Editing a minibinder against a bacterial dehydrogenase

The target is a flavoprotein dehydrogenase from Bacillota, possibly a single domain of it.

Target sequence: MKSECYDILIIGGGPAGATLARLLPKKYRVILIDKKEKDSGFQKPCGGLLSEDAQRSLAQLNITMPKDILADPQIFSVKTIDVESGLIRHYQRTYINLDRHKFDMWLLSLIPDNVEKTNGIVRNFSINEKGYTVELFDGRVFHTRYLVGADGANSIVRKTLYPNKTMPSYVAIQQSFREQHKTPFYSCIFDKKTSDCCSWSISKDDVLIFGGAFAPQNCRNDFEKQKQRLGKYGFRFGKPIKTEACIVLRPKSYFDICTGKNRAFLIGEAAGFISPSSLEGISFAIDSAILLAETFALQSKNKEKKYLRKTFHLRLKIFKKIIKCPFMYHPMLRKLVMLSGFTSIDVK

Starting binder: MSDDDDDDSDLEEIELSFEVFLEMAELVKEYAKEYGGDDGDDDPADAFIAFMFDDDYDDDLLRSMNDEQLDSFMKTFTKLFRRYDRVRRRRR

Computed backbone of the complex, before any changes:
Amino acid sequence: MKSECYDILIIGGGPAGATLARLLPKKYRVILIDKKEKDSGFQKPCGGLLSEDAQRSLAQLNITMPKDILADPQIFSVKTIDVESGLIRHYQRTYINLDRHKFDMWLLSLIPDNVEKTNGIVRNFSINEKGYTVELFDGRVFHTRYLVGADGANSIVRKTLYPNKTMPSYVAIQQSFREQHKTPFYSCIFDKKTSDCCSWSISKDDVLIFGGAFAPQNCRNDFEKQKQRLGKYGFRFGKPIKTEACIVLRPKSYFDICTGKNRAFLIGEAAGFISPSSLEGISFAIDSAILLAETFALQSKNKEKKYLRKTFHLRLKIFKKIIKCPFMYHPMLRKLVMLSGFTSIDVK
Amino acid sequence: MSDDDDDDSDLEEIELSFEVFLEMAELVKEYAKEYGGDDGDDDPADAFIAFMFDDDYDDDLLRSMNDEQLDSFMKTFTKLFRRYDRVRRRRR
Repeated sequence: MKSECYDILIIGGGPAGATLARLLPKKYRVILIDKKEKDSGFQKPCGGLLSEDAQRSLAQLNITMPKDILADPQIFSVKTIDVESGLIRHYQRTYINLDRHKFDMWLLSLIPDNVEKTNGIVRNFSINEKGYTVELFDGRVFHTRYLVGADGANSIVRKTLYPNKTMPSYVAIQQSFREQHKTPFYSCIFDKKTSDCCSWSISKDDVLIFGGAFAPQNCRNDFEKQKQRLGKYGFRFGKPIKTEACIVLRPKSYFDICTGKNRAFLIGEAAGFISPSSLEGISFAIDSAILLAETFALQSKNKEKKYLRKTFHLRLKIFKKIIKCPFMYHPMLRKLVMLSGFTSIDVK
Repeated sequence: MSDDDDDDSDLEEIELSFEVFLEMAELVKEYAKEYGGDDGDDDPADAFIAFMFDDDYDDDLLRSMNDEQLDSFMKTFTKLFRRYDRVRRRRR
């Protein structure tokens, strides 16, 4: 019972960790350690929209999503609001509106029985000649050959492996309100006065979700200012039912991405695999998990280098998004694109 | 005290991004011609548009590469990634 020895220990049970745990070859003895559902009181703010990229990632997994994960209404378009110019445009986009908690629980339910799952919070870990010793706050100790950080924006694995790296981050703040009318679009909001990132408004079942990403300094004040400024666009924010906030990473450099070293690996947002333009992370979480599982399926002597090679297209994709941000978030260029009507649709 | 100074810095960053996109598109075209086999007659403008608007444009090329080819591709692009960071830091 005591002093368990595993081949692979995964920290984090979000989409990245759950996907990896499902896909790892059965020859590996695997344990997944996840936090208890209510241990923080805050959950990662999420609009609960499955982007086209995430849909492609999910299609690659060839698994059937239960319909009770879907939220009402489904989304047919994006209403883009540029507060600075006053312009509003609608663009046809394909999103699946879902309950993010049910989605995460569904992915966890697909992990086969040969993978051990337990709840706990990792206190620290240390490397030795045989791998890693991992200590939980409850006193349990695990030994493993390989370690995987799937532990999100505040990853203990990334911070321990790269102690001198400062990851660019924002505070995502999201509130739920009593829904007045459902809309077949989500609103994507740009307001340079309050943020150099985006905000979102989404109908989800019986609530309206409004959220945004803000620079850590003065983030709550900027959020409240943005809510006030949106009044002229028809937003009527009452008393919120729920307020959530978390750190979210926003890569600013190709070199912000950390894939791992010393028999430890990073997947999903823990590695910096998150879109710097939209803050979408589900596709990257699934894709990086697939690539790491493929790395472990190969009889490679240097798994770290193999994973680095396999993830180049994801890192290049993020870099392309990094250099697109100046175009997307520049008020004049955004105004010109919106005035042009390119790819926009008429809404009656 | 002027918002005009912020606008000039933004325009310089946009110009850098445009130059980097164009250079990356040209590099992908060069590697596709050498290793991809079905490069066609793409001109730089078509490659730039495809590379900018289709994040997965280069996926088939990358999948076709062996480890040595991919290491070469990564090394070439890493030099460009460093230059982008260096120039951007200087303009801040």

Every structure and binding effect here comes from computation rather than laboratory measurement.

In round one, the starting binder takes proline in place of Ile14, glutamate in place of Asp71 and lysine in place of Arg88. Is it predicted to bind more poorly, as a colleague thinks?

Prediction: Yes, far more poorly, with no reliable pose. In the first helix, binder Ile14 nestles against target Pro326, Phe327, His330 and Leu333, and proline may disrupt that helix. The other edits keep their charges but could disturb a salt bridge to target Arg309 and a hydrogen bond to target Lys252's backbone. The starting design remains the current lead.

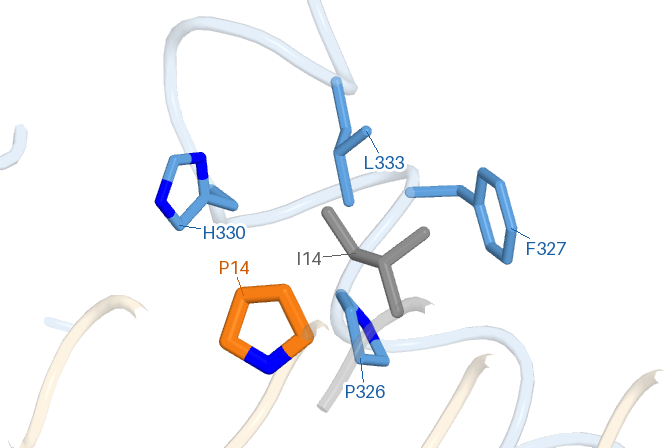
Proline in place of binder Ile14 near target Pro326, Phe327, His330 and Leu333, with the old side chain gray, the new orange and the target blue. Each close-up shows one of several predicted models, with close polar atoms joined by dashes; the text counts only contacts that most of the models share.

Suppose the current lead acquires phenylalanine in place of Asp67, leucine in place of Phe77 and asparagine in place of Arg82. Which way does predicted binding move?

Prediction: Sharply downward, and the pose is uncertain. All three sit in the binder's fourth helix. Phenylalanine cannot reproduce Asp67's salt bridges to target Lys306 and Arg309. The smaller replacements may also cover less of target Phe312 and Leu316, which Phe77 touches, and target Phe255, which Arg82 touches.

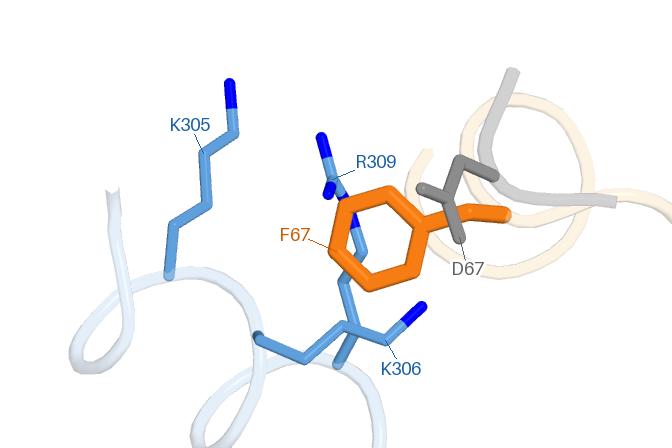
Phenylalanine in place of binder Asp67, overlaid near target Lys305, Lys306 and Arg309.

Do glutamate in place of Asp4 and phenylalanine in place of Leu70 help or harm modelled binding?

Prediction: They harm it. Binder position 4 has no steady contact either way. Phe70 keeps leucine's contact with target Arg309 and adds Phe312, but binder Asp67 loses its bridge to target Lys306, and binder Phe21 leaves target Lys320. The ring may cost its neighbours more than it contributes.

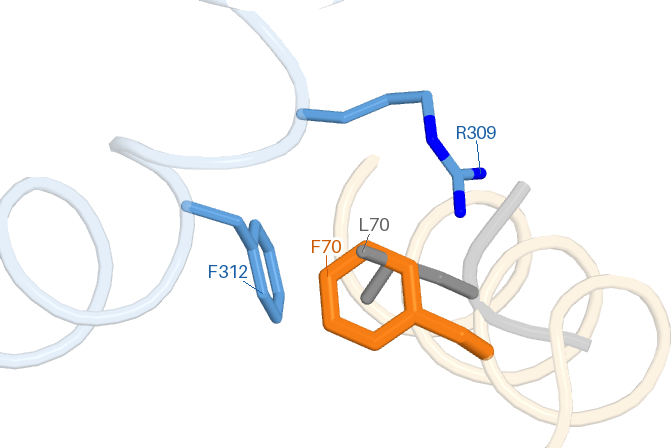
Phenylalanine in place of binder Leu70, beside target Arg309 and Phe312.

What is the verdict on tryptophan in place of Glu13, glutamate in place of Phe53 and leucine in place of Phe81?

Prediction: Unfavourable, with weaker binding. Binder position 13 still meets target Pro326, and position 53 still only grazes target Lys324. Binder Phe81 spans target Tyr254, Phe255, Phe312, Leu316 and Phe319, whereas leucine misses Phe312 and Leu316, suggesting it underfills this hydrophobic patch. Binder Ile14 and Ser17 also lose contacts.

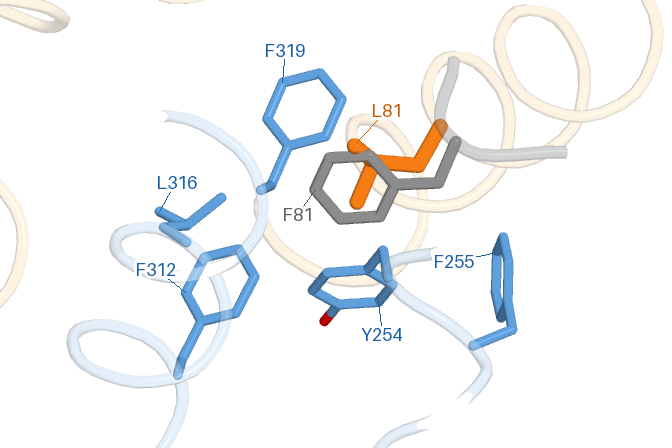
Leucine in place of binder Phe81, among target Tyr254, Phe255, Phe312, Leu316 and Phe319.

How do valine in place of Glu13, valine in place of Asp59 and histidine in place of Asp85 affect the bound state?

Prediction: It is greatly destabilised, leaving no trustworthy pose. In the binder, Glu13 rests on target Pro326, Asp59 brushes target His313, and Asp85 hydrogen-bonds to target Ser253. Histidine may spoil that bond, and the edits strip negative charge from a binder facing a lysine-rich surface.

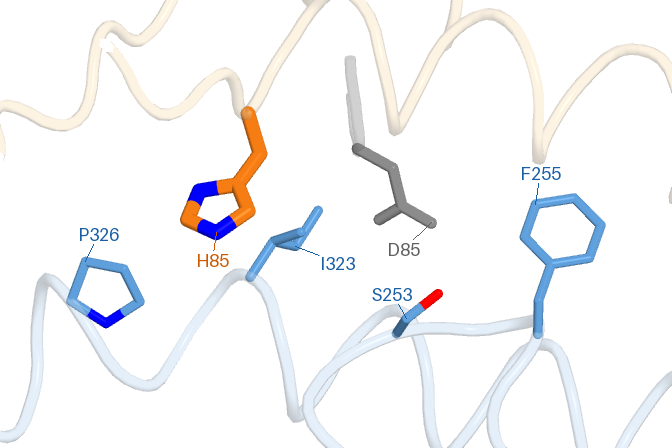
Histidine in place of binder Asp85, overlaid near target Ser253, Phe255, Ile323 and Pro326.

Round six puts valine in place of Leu62 and arginine in place of Met74. Is predicted binding stronger, as a colleague supposes?

Prediction: No, it is far weaker, and no dependable pose emerges. Binder Leu62, in the third helix, touches target Phe312 and His313. Binder Met74 lies against target Leu308, Arg309 and Phe312, so arginine would bring a positive charge into greasy surroundings beside another positive charge.

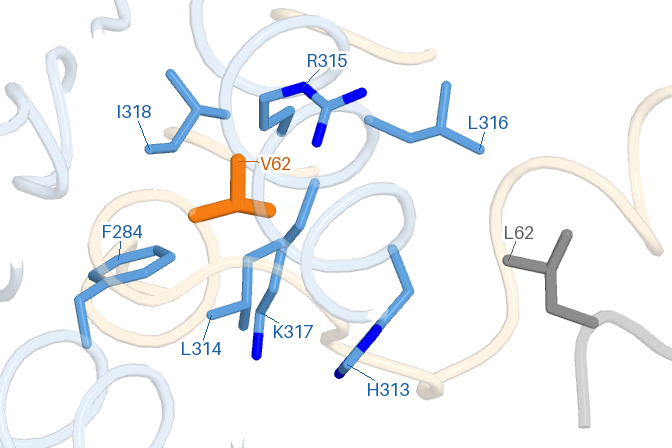
Valine in place of binder Leu62, overlaid near target His313, Leu316 and Lys317.

If the current lead gains glutamate in place of Asp3, valine in place of Leu62 and valine in place of Leu80, where does predicted binding go?

Prediction: Upward, and this variant becomes the current lead. Binder positions 3 and 80 have no steady target contact before or after, while Val62 gives up target Phe312 and only skims His313. These contacts do not explain the gain. Since Val62 is tolerated here, Arg74 is the likelier culprit in round six.

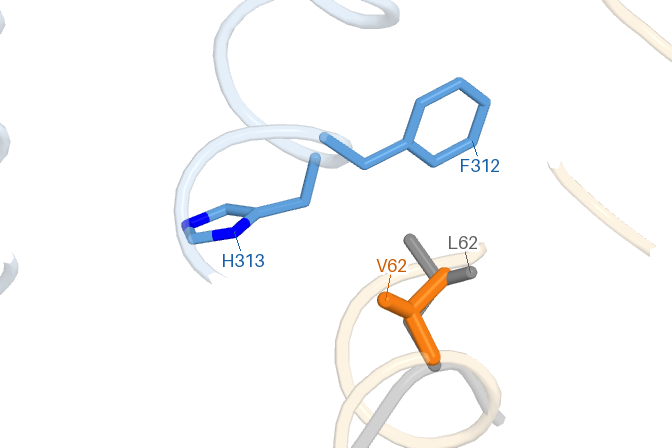
Valine in place of binder Leu62, with target Phe312 and His313.

Plainly, do methionine in place of Glu12 and glutamate in place of Asp59 help or harm modelled binding?

Prediction: They help, and both join the current lead. Binder position 12 stays clear of the target. Glu59 leans on target His313 as aspartate did, retaining the charge with a longer reach, and binder Asp58 gains contact with target Leu316. The third helix may sit more snugly, though neither edit is tested alone.

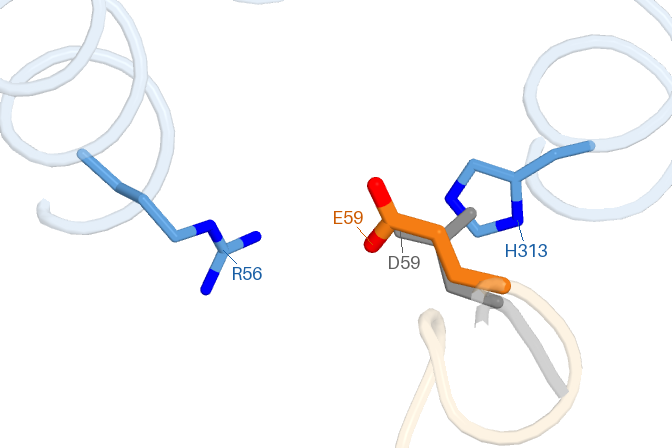
Glutamate in place of binder Asp59, with target Arg56 and His313.

What should we make of glutamate in place of Asp67, phenylalanine in place of Leu70 and alanine in place of Phe81?

Prediction: They are very unfavourable for binding. The binder shifts, and all three positions lose steady contact, including the salt bridges to target Lys306 and Arg309. Alanine offers only a methyl group where a ring covered the hydrophobic patch, which plausibly removes an anchor.

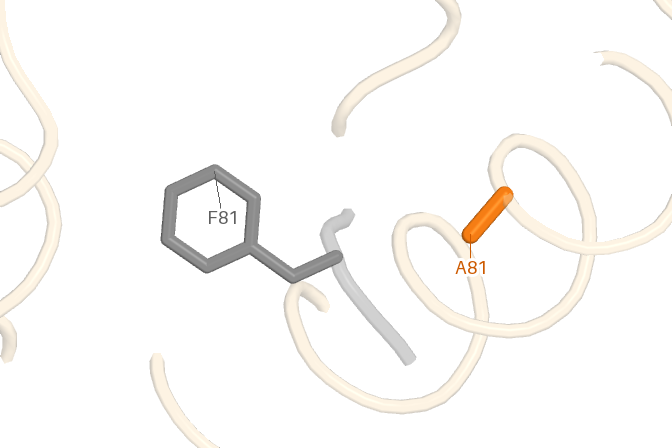
Alanine in place of binder Phe81, with the two designs overlaid.

What happens to the bound state with valine in place of Phe51 and glutamine in place of Arg82?

Prediction: It is strongly destabilised. Binder Phe51, in the second helix, lies against target Leu316 and Lys320, and Arg82 against target Phe255. In the altered pose, neither replacement holds a contact. Both are shorter, so lost reach is a reasonable guess.

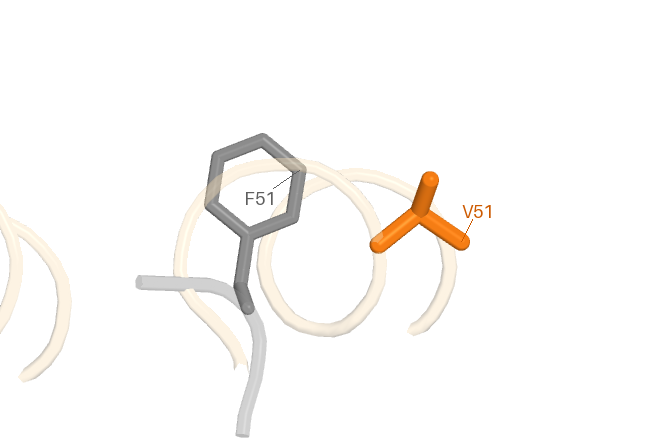
Valine in place of binder Phe51, with the two designs overlaid.

Next come phenylalanine in place of Glu59 and tyrosine in place of Phe81. Does predicted binding fall, as a colleague expects?

Prediction: Yes, a long way, with no credible pose. Tyrosine adds just a hydroxyl, but burying it in the target's hydrophobic patch could be costly. Phe59 also exchanges an acid for a bulky ring beside target His313, so either edit could be responsible.

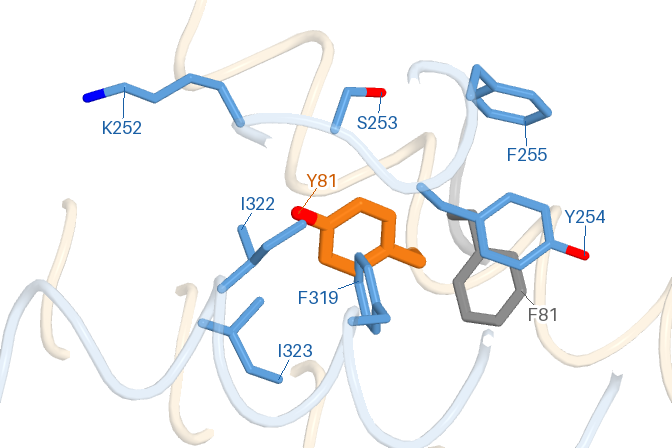
Tyrosine in place of binder Phe81, overlaid near target Tyr254, Phe255 and Phe319.

Imagine asparagine in place of Asp56, glycine in place of Asp71 and asparagine in place of Arg82. Which direction does predicted binding take?

Prediction: Steeply downward, with the binder displaced. Binder loop residue Asp56 hydrogen-bonds to target His313 and pairs with Lys317; neutral asparagine keeps neither link. Gly71 forfeits the bridge to target Arg309 and may loosen its helix. Asn82 still touches target Phe255, so suspicion falls more on the missing acids.

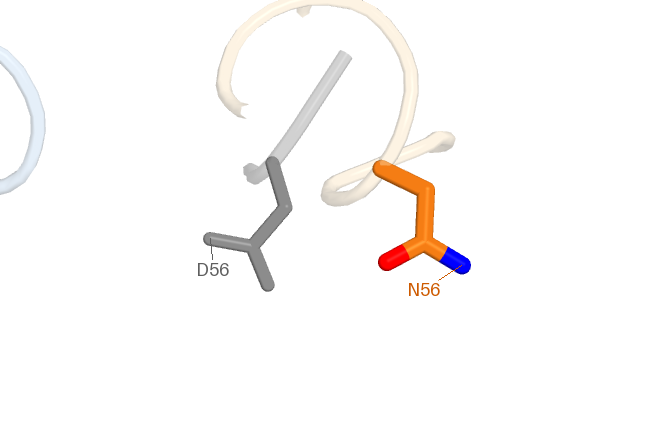
Asparagine in place of binder Asp56, with the two designs overlaid.

Is modelled binding helped or harmed by serine in place of Asp10 and tyrosine in place of Leu70?

Prediction: Harmed. Ser10 drops the salt bridge to target Lys192 and scarcely reaches His330. Tyr70 adds target Phe312, yet binder Asp67 and Asp71 lose bridges to target Lys306 and Arg309, respectively. As in round three, a ring here seems to unsettle nearby charge pairs.

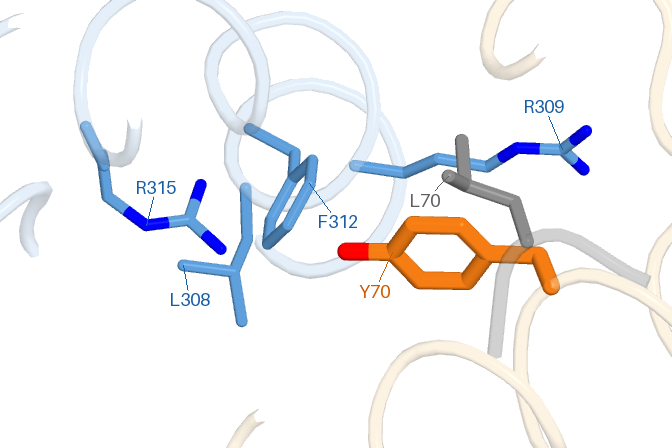
Tyrosine in place of binder Leu70, near target Leu308, Arg309, Phe312 and Arg315.

What is the verdict on tyrosine in place of Asp67 and glutamate in place of Asp71?

Prediction: Much weaker binding, without a convincing pose. Both binder aspartates pair with target Arg309, and Asp67 also with Lys306. Tyrosine removes one charge and glutamate moves the other outward. Every variant altering either position fares badly, suggesting that short acids fit best.

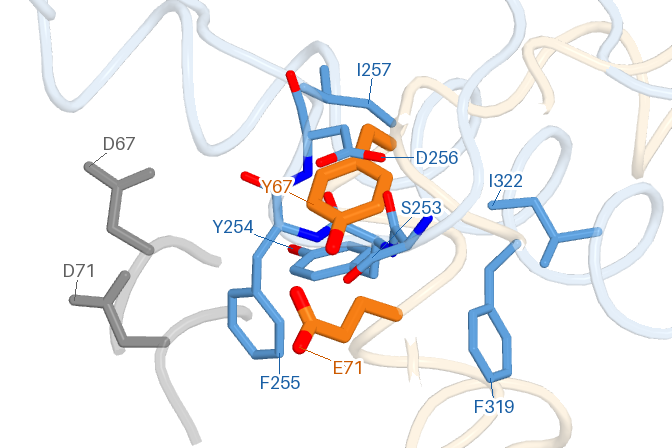
Tyrosine in place of binder Asp67 and glutamate in place of Asp71, overlaid with target Tyr254, Phe255 and Phe319 among the residues shown.

How does the bound state respond to alanine in place of Ser17, asparagine in place of Asp54 and tryptophan in place of Phe81?

Prediction: It is heavily destabilised, and the pose changes. Ala17 lacks the hydroxyl that bonds to target Ile323's backbone, and Asn54 loses a backbone hydrogen bond with target Lys320. Trp81 keeps only target Phe319 from its old patch, moving onto Ile322, Ile323 and Pro326. It may be too large for the original site.

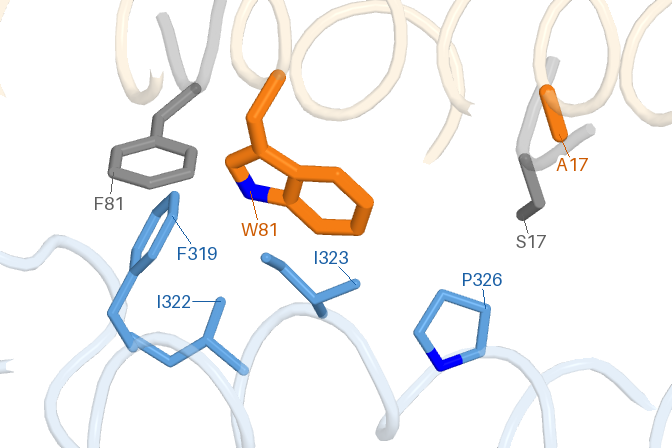
Tryptophan in place of binder Phe81 and alanine in place of Ser17, overlaid with target Phe319, Ile322, Ile323 and Pro326.

With valine in place of Phe21 and glutamate in place of Asp54, a colleague expects tighter binding. Does the model agree?

Prediction: No, binding is far weaker and the binder moves. Binder Phe21 covers target Ile323 and the stems of Lys320 and Lys324, which valine is probably too short to reach. Neither replacement keeps a steady contact, and position 54 again loses its hydrogen bond.

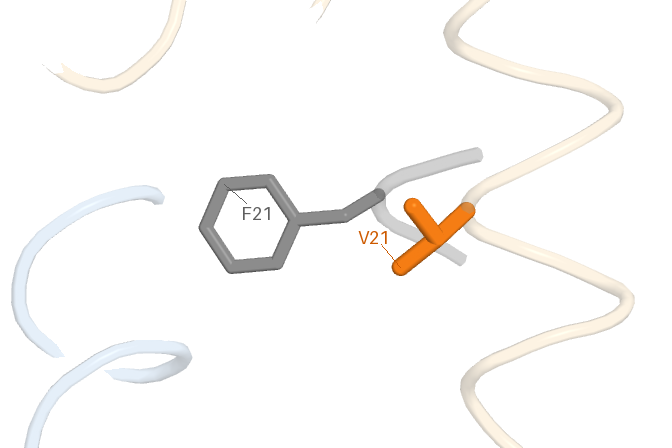
Valine in place of binder Phe21, with the two designs overlaid.

Given serine in place of Asp10, tryptophan in place of Met52 and glutamine in place of Glu59, where does predicted binding head?

Prediction: Far downward. Trp52 leaves target Phe327 for Lys320, Ile323 and Lys324, exactly the residues binder Phe21 loses, so it appears to displace that ring. Ser10 again gives up target Lys192, while Gln59 stays on target His313 without a charge.

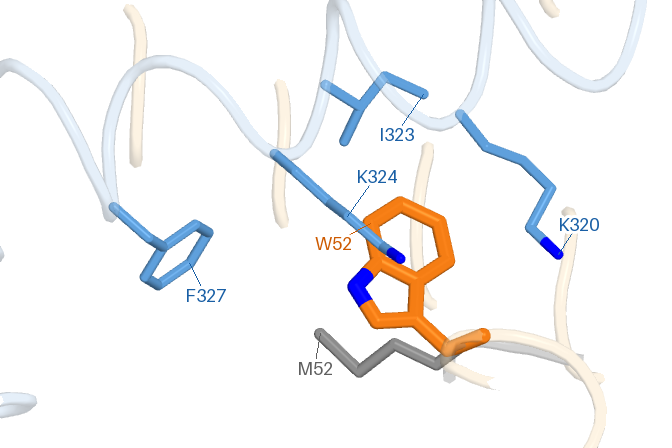
Tryptophan in place of binder Met52, beside target Lys320, Ile323, Lys324 and Phe327.

The best design overall comes from round eight, with a confidently modelled interface and better predicted binding than the start. It carries Glu3, Met12, Glu59, Val62 and Val80.

Final binder: MSEDDDDDSDLMEIELSFEVFLEMAELVKEYAKEYGGDDGDDDPADAFIAFMFDDDYDEDLVRSMNDEQLDSFMKTFTKVFRRYDRVRRRRR

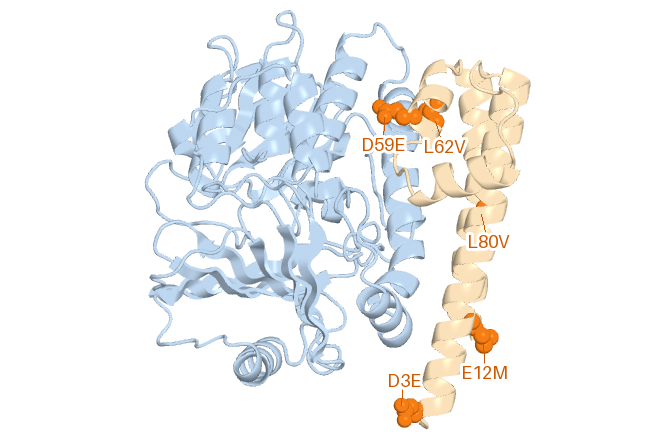
The whole final complex, with the target pale blue, the binder pale orange and the changed side chains as orange spheres.

What does this target want? Since edits always come in groups, each preference is an inference. The predictions favour well-fitted hydrophobic side chains: binder Phe81 on the patch around target Phe255, Phe312 and Phe319, Phe77 and Met74 on target Phe312, Phe21 and Phe51 along target Lys320, and Ile14 on target Pro326 and Phe327.

Around these, they favour acids facing positive charges: binder Asp67 and Asp71 at target Arg309, Asp56 at target Lys317, and Asp10 at target Lys192. Binder Ser17 and Asp85 supply hydrogen bonds, and Glu59 suits target His313. The predictions disfavour neutralising those acids, resizing Phe81, shrinking the other rings, and introducing proline at binder position 14, arginine at 74, or aromatic bulk at 52 or 70.